Side-chain edits in a minibinder against a STAS/SEC14 domain-containing protein

The starting design is a 75-residue minibinder that lays its second and third helices against a mostly helical patch of its target, a STAS/SEC14 domain-containing protein from Caenimonas sedimenti. All structures and binding effects here are computed predictions, not experimental measurements.

Target sequence: MQQHARQHDGAQQQWLGPRAADPFKIETEHAGGCVFARVSGLLSIDKFISTLHILGIESEGWPEEVMLIDLRGLVTVYPRADLLHIGQEIACSFIHMRRLALLVLPERLTRISERSARRTGMDMSVFDSEVKALGWLSLEAGA

Starting binder sequence: SVDDRTPEEVSENSDEIFDFLENFLEERKGNPDSPIVQDVRRFVKKARELRKKNPKRALTDLLWFLPLLDEKLKQ

Computed backbone of the complex, before any changes:
Amino acid sequence: MQQHARQHDGAQQQWLGPRAADPFKIETEHAGGCVFARVSGLLSIDKFISTLHILGIESEGWPEEVMLIDLRGLVTVYPRADLLHIGQEIACSFIHMRRLALLVLPERLTRISERSARRTGMDMSVFDSEVKALGWLSLEAGA
Amino acid sequence: SVDDRTPEEVSENSDEIFDFLENFLEERKGNPDSPIVQDVRRFVKKARELRKKNPKRALTDLLWFLPLLDEKLKQ
């Protein structure tokens, strides 16, 4: 029997990609009215976009209204055009969220990632500090 | 790779996966409110919409969904 029930039932779930040489993982944790989605490993742009679509669909069933997507563990470095595309796909996939924070390594915090986040109607921002991201997610202004 | 497939192969492969997922839903029509059934239903609806605009992207999503669904069923 698996460690978890067949339905979403805990503070943490794991997605494991297909059996592969470069394991990819997303861990979700429901805590304090926020869902944390922590991404790690190596993932092609096509699989990352598909992952965003699938995670977005799953999140439509969650009671939480705010989300943090932690990309600090993602090994792959994407070209500028792919970063814009990723930002658009995140905004589309999670448009039902009241607020979404992206957490990236400091060296990956660029004007392109911030600009992409602001092009949609979604309240989305990019951070290089988890403390700052959580502070921003807890603000009551805007909706 | 999906990029190497002809439009006919993309269409056929997508139909095969949709048939599998629709059968999954039919087998579980007695449990329409279960989270996994709802996830699959929402995914199929969105993948069919995506297929109209970008058939190769839709097939990529369909192919990636199958192992993720299999992992969820083990939980």

From helix 2, binder R42, F43 and K46 cover target I54, I57 and E60. Along helix 3, binder R57 and D61 make polar contacts around target S50, binder W64, F65 and L68 gather around target I54, and binder K72 pairs with target E58. Each variant is compared with its parent, the best design so far.

1. Binder R57, in helix 3, forms a salt bridge with target D46, hydrogen-bonds to the D46 backbone and S50, and rests against I49 and H53. What does R57S do? It is predicted to impair binding, so the parent stands. The binder shifts and S57 holds no lasting contact, probably because serine is too short to reach these partners.

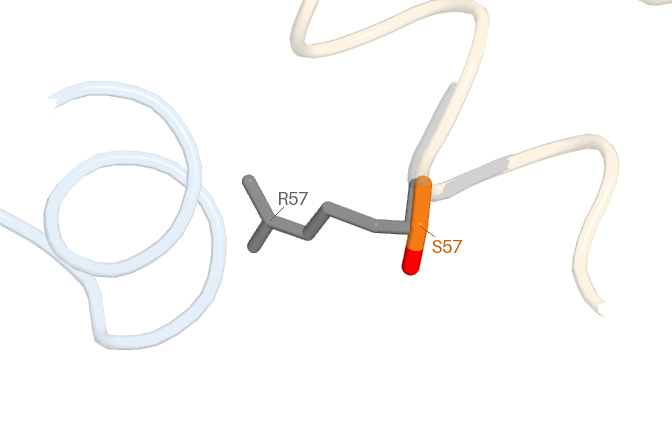
R57S, with the old binder laid onto the new pose, the old side chain gray and the new one orange; target residues, blue in close-ups, are too distant to appear here. Only one of the repeated predictions is pictured each time, with dashes for its possible hydrogen bonds; the discussion ignores those that don't recur across predictions.

2. What about K46V, which replaces a helix 2 lysine that leans on target I57 and pairs with target E60? This is predicted to impair binding severely, and K46 stays. The variant cannot be placed reliably on the target. Losing the lysine's reach and charge may matter, as may valine's poor fit in helices.

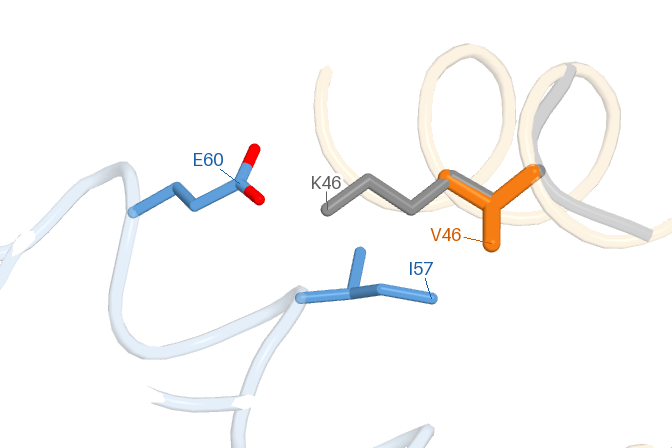
K46V laid onto the earlier design's pose, beside target I57 and E60.

3. Binder R42, also in helix 2, lies against target I57 and E60. How does R42K fare? Predicted binding is about the same, and the edit is not kept. In a shifted pose, lysine still touches I57 and forms a salt bridge with E60, while binder W64 picks up target L16. One long, positive side chain apparently substitutes for another.

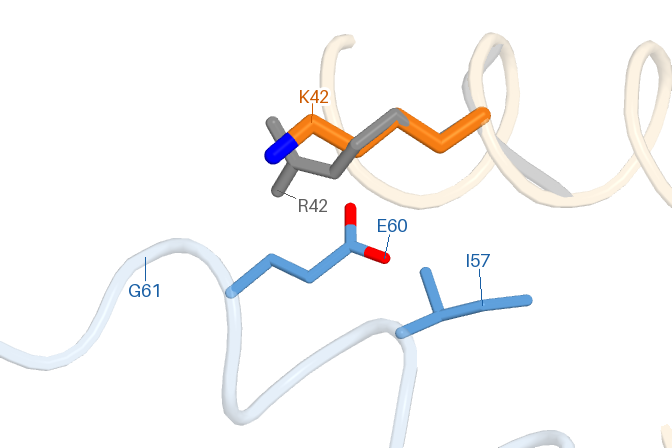
R42K near target I57, E60 and G61, with the old binder laid onto the new pose.

4. What happens when R57W puts an aromatic ring where arginine meets target D46, I49, S50 and H53? The edit is predicted to impair binding greatly and is dropped. The binder moves, with tryptophan against target D46, I49 and H85. That packing seems a poor exchange for the hydrogen bonds to S50 and the D46 backbone.

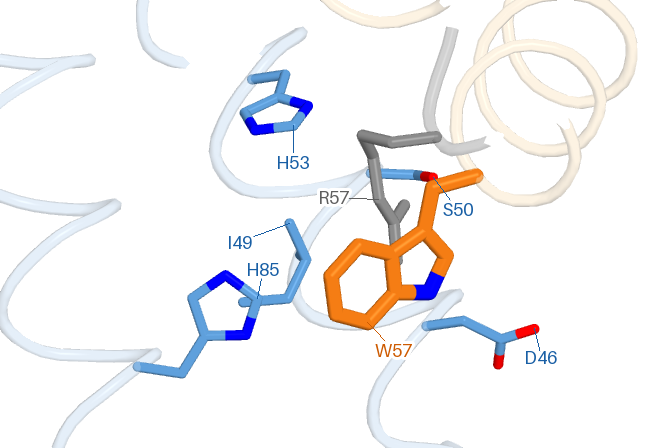
R57W with target D46, I49, S50, H53 and H85.

5. Binder W64, in helix 3, touches target G17, P18, K47, S50 and I54 and hydrogen-bonds to T51. What follows from W64V? It is predicted to improve binding, and this variant becomes the parent. Valine keeps the K47, S50 and I54 contacts as the binder resettles. Binder T60 now meets target D46, binder L66 meets target W15, and binder D61 adds a backbone hydrogen bond with target S50, although binder R42 leaves target I57. A compact hydrophobic group may let helix 3 seat better.

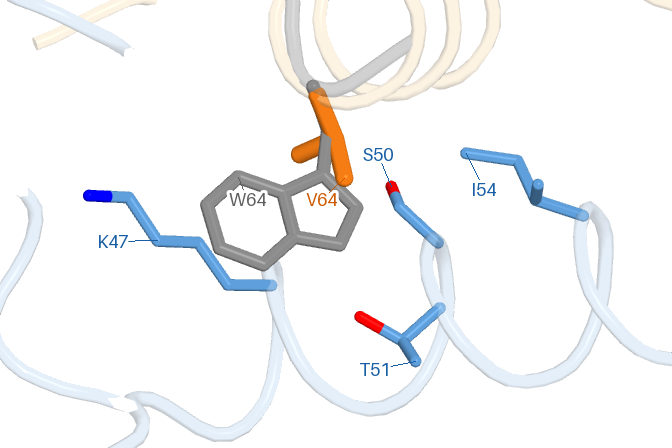
W64V among target K47, S50, T51 and I54, with the old binder laid onto the new pose.

6. Binder D61, in helix 3, sits against target S50 and H53 and hydrogen-bonds to both. What does D61Q bring? It is predicted to impair binding sharply, so D61 remains. No dependable pose emerges, but the longer, neutral side chain plausibly disrupts those bonds.

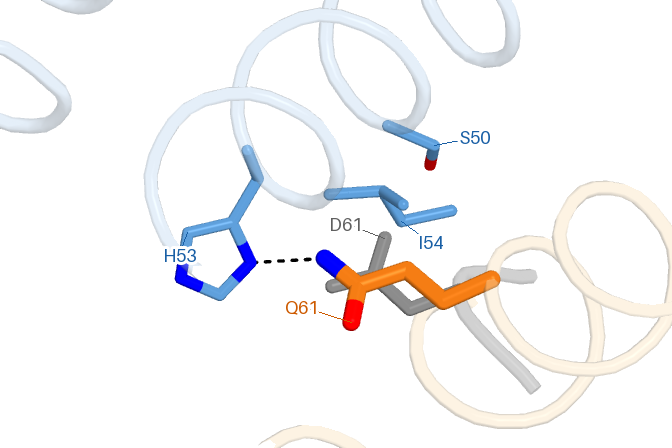
D61Q with target S50, H53 and I54.

7. Binder E16, in helix 1, has no stable contact with the target. Does E16D matter? Binding is predicted to stay much the same, and the parent is retained. The pose shifts, but aspartate also stays clear of the target, which likely explains the indifference.

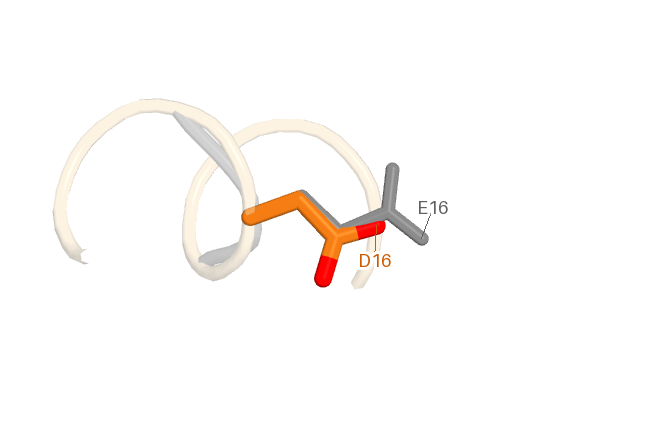
E16D, with the old binder laid onto the new pose and no target residue near enough to draw.

8. What if R57D reverses the charge of the arginine that still contacts target D46, I49, S50 and H53? The reversal is predicted to impair binding heavily and is set aside. In the altered pose those contacts are gone, and the new aspartate lies near target D46. Repulsion between the acids probably compounds the loss of reach.

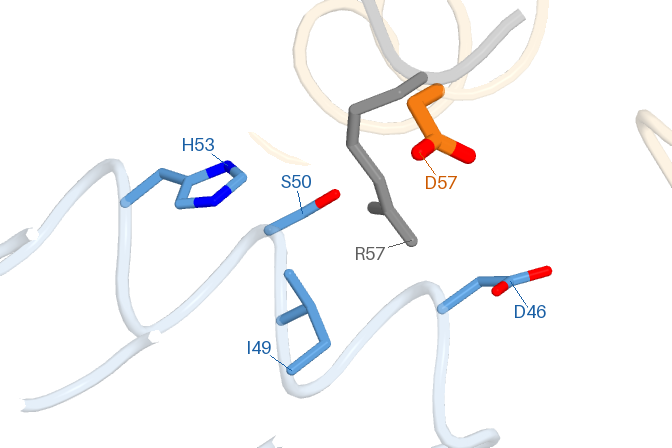
R57D with target D46, I49, S50 and H53.

9. How does D61Y fare, with tyrosine replacing the aspartate bonded to target S50 and H53? It is predicted to impair binding severely, leaving the parent in place. The bound arrangement is uncertain, though a bulky ring may simply not fit where aspartate does.

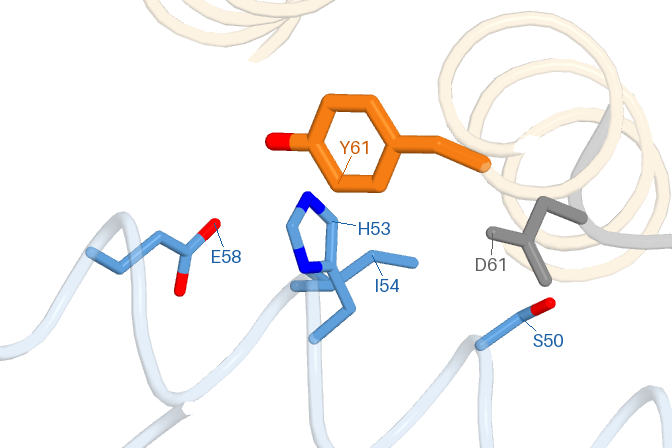
D61Y with target S50, H53, I54 and E58.

10. Near the end of helix 3, binder K72 forms a salt bridge with target E58. What is the effect of K72L? The edit is predicted to impair binding, so lysine stays. Leucine only grazes E58, and the lost charge pairing is the likely cost.

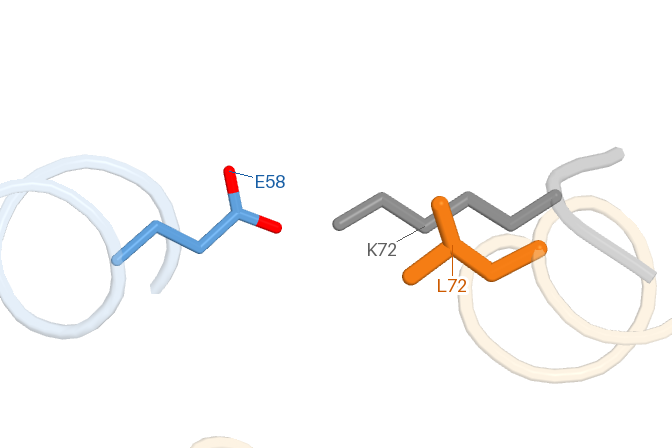
K72L beside target E58.

11. Binder L66, in helix 3, rests on target W15 and L16. What comes of L66S? Predicted binding hardly changes, and the parent keeps L66. The binder shifts and serine just brushes W15, suggesting that this leucine's packing contributes little.

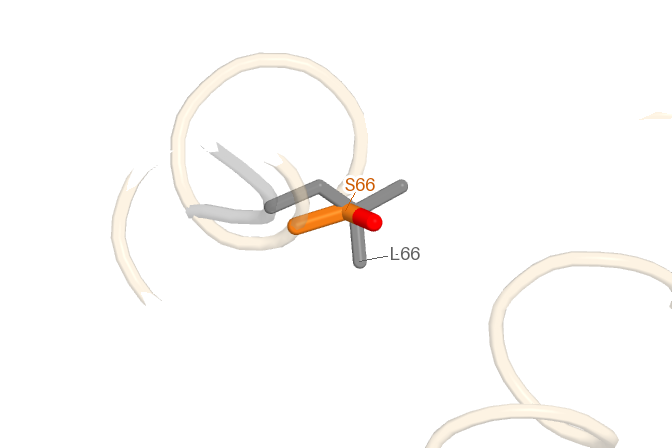
L66S, with the old binder laid onto the new pose and no target residue within drawing range.

12. And V64S, which puts a small polar group where valine meets target K47, S50 and I54? This is predicted to impair binding, and V64 is retained. The pose changes, leaving serine in only faint contact with those residues and target W15. Since valine outranks both tryptophan and serine, the site seems to suit modest hydrophobic bulk.

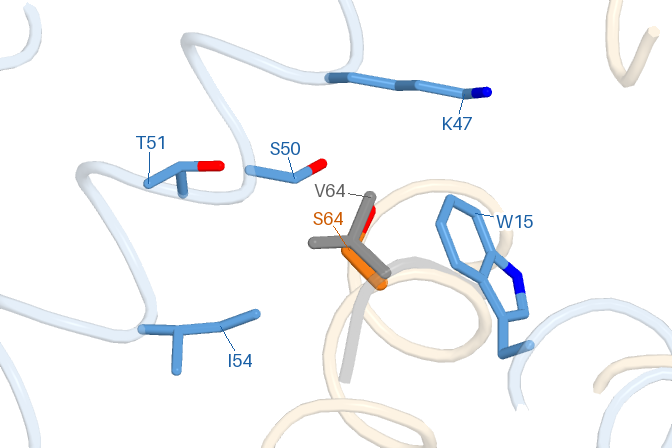
V64S with target W15, K47, S50, T51 and I54.

13. What does N23S do at a helix 1 position with no persistent target contact? It leaves predicted binding essentially level and is not carried forward. Although the pose moves, serine finds no regular partner either, so there is probably little to gain or lose.

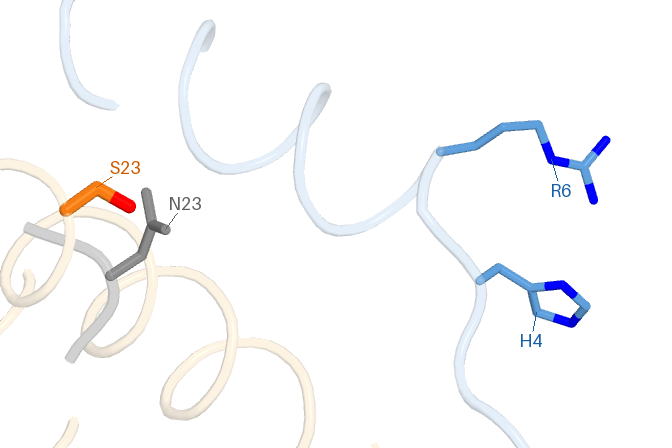
N23S with target H4 and R6.

14. Binder R57 still pairs with target D46, hydrogen-bonds to its backbone and S50, and touches I49 and H53. How does R57Q compare? Glutamine is predicted to improve binding, giving a new parent. It loses the salt bridge and the H53 contact but keeps the hydrogen bonds and the packing against I49. As the pose adjusts, binder R42 regains target I57 and binder T60 reaches target K47. Set beside serine, tryptophan and aspartate, this suggests that reaching the hydrogen-bond partners matters more than positive charge.

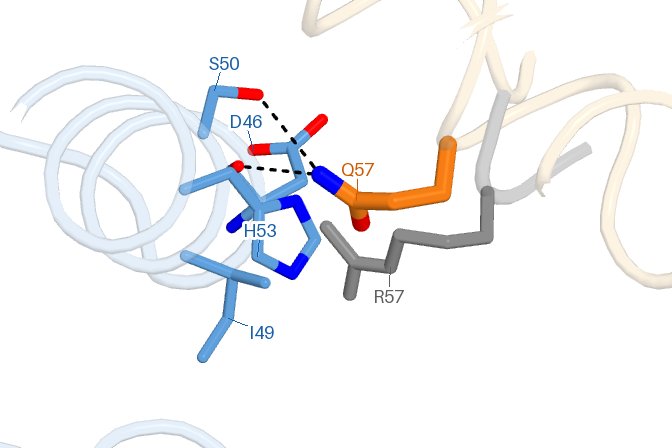
R57Q with target D46, I49, S50 and H53.

15. D61E keeps the charge of the aspartate bonded to target S50 and H53 while adding a methylene group. What results? The edit is predicted to impair binding drastically and is discarded. Once more, no trustworthy pose is found. Charge alone appears insufficient, and the glutamine, tyrosine and glutamate variants together point to a need for aspartate's short reach.

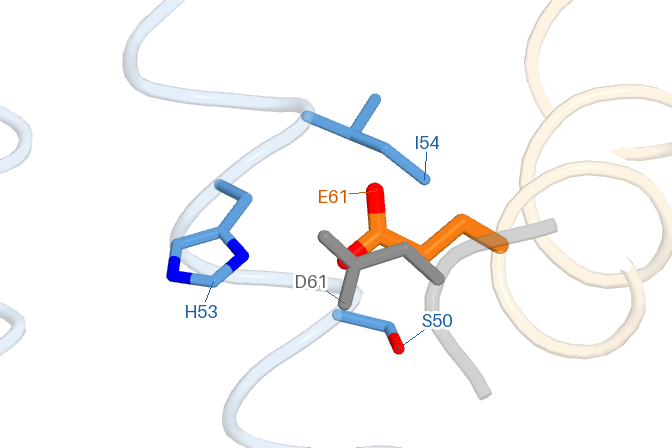
D61E with target S50, H53 and I54.

16. Binder D39, in helix 2, lies near target E58, another acid. What does D39F do? It is predicted to improve binding and joins W64V/R57Q in the parent. Phenylalanine settles against target I54, I57 and E58, and in the shifted pose binder R42 trades packing against target I57 for a hydrogen bond to its backbone. Relief of repulsion and burial of the isoleucines may both help; this variant cannot separate them.

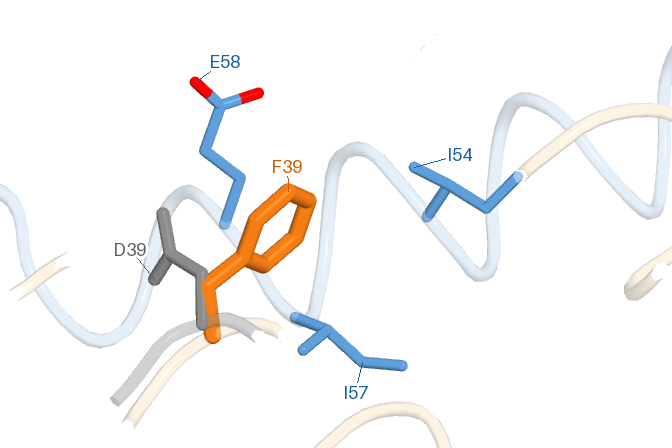
D39F with target I54, I57 and E58.

17. Binder E12, in helix 1, makes no sustained target contact. Does reversing its charge with E12K have an effect? Binding is predicted to be about unchanged, so the parent stands. Lysine makes no lasting contact either, presumably lying too far away for its charge to count.

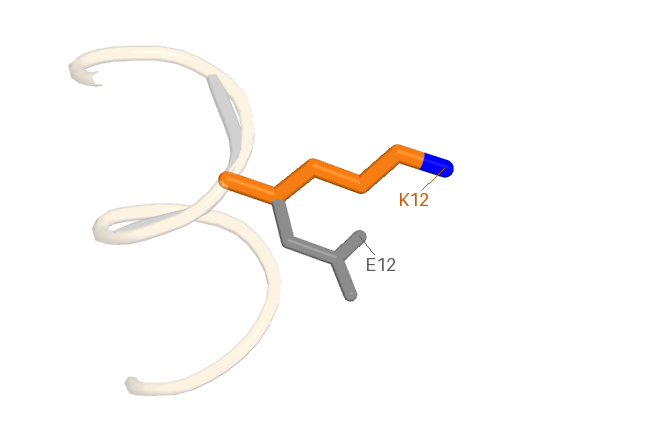
E12K, with the old binder laid onto the new pose and no target residue close enough to show.

The best design overall is D39F/R57Q/W64V. Together these edits are predicted to improve binding greatly over the start, and the interface is modelled with confidence.

Final binder sequence: SVDDRTPEEVSENSDEIFDFLENFLEERKGNPDSPIVQFVRRFVKKARELRKKNPKQALTDLLVFLPLLDEKLKQ

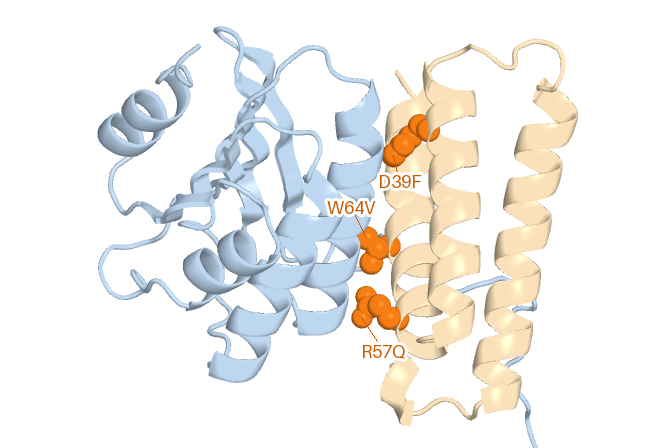
The final complex, with the target pale blue, the binder pale orange and the side chains that differ from the start as orange spheres.

What, then, does this target want from a binder? The predictions favor hydrophobic cover over target I54 and I57, supplied by binder F39, F43, V64, F65 and L68, with an aromatic ring at position 39 and a compact nonpolar group at 64. Beside that patch they favor well-fitted hydrogen bonds: aspartate at binder position 61 for target S50 and H53, and glutamine at 57, ahead of arginine, for target S50 and the D46 backbone.

Around the target's acidic edge, E58 and E60, they favor long, positive binder side chains: arginine or lysine at 42, lysine at 72, and lysine at 46, although K46 in the final model keeps only its packing against target I57. They argue against lengthening or enlarging binder D61, and against serine, tryptophan or aspartate at 57, valine at 46, serine at 64 and leucine at 72. The edits tried at binder positions 12, 16, 23 and 66 make little predicted difference.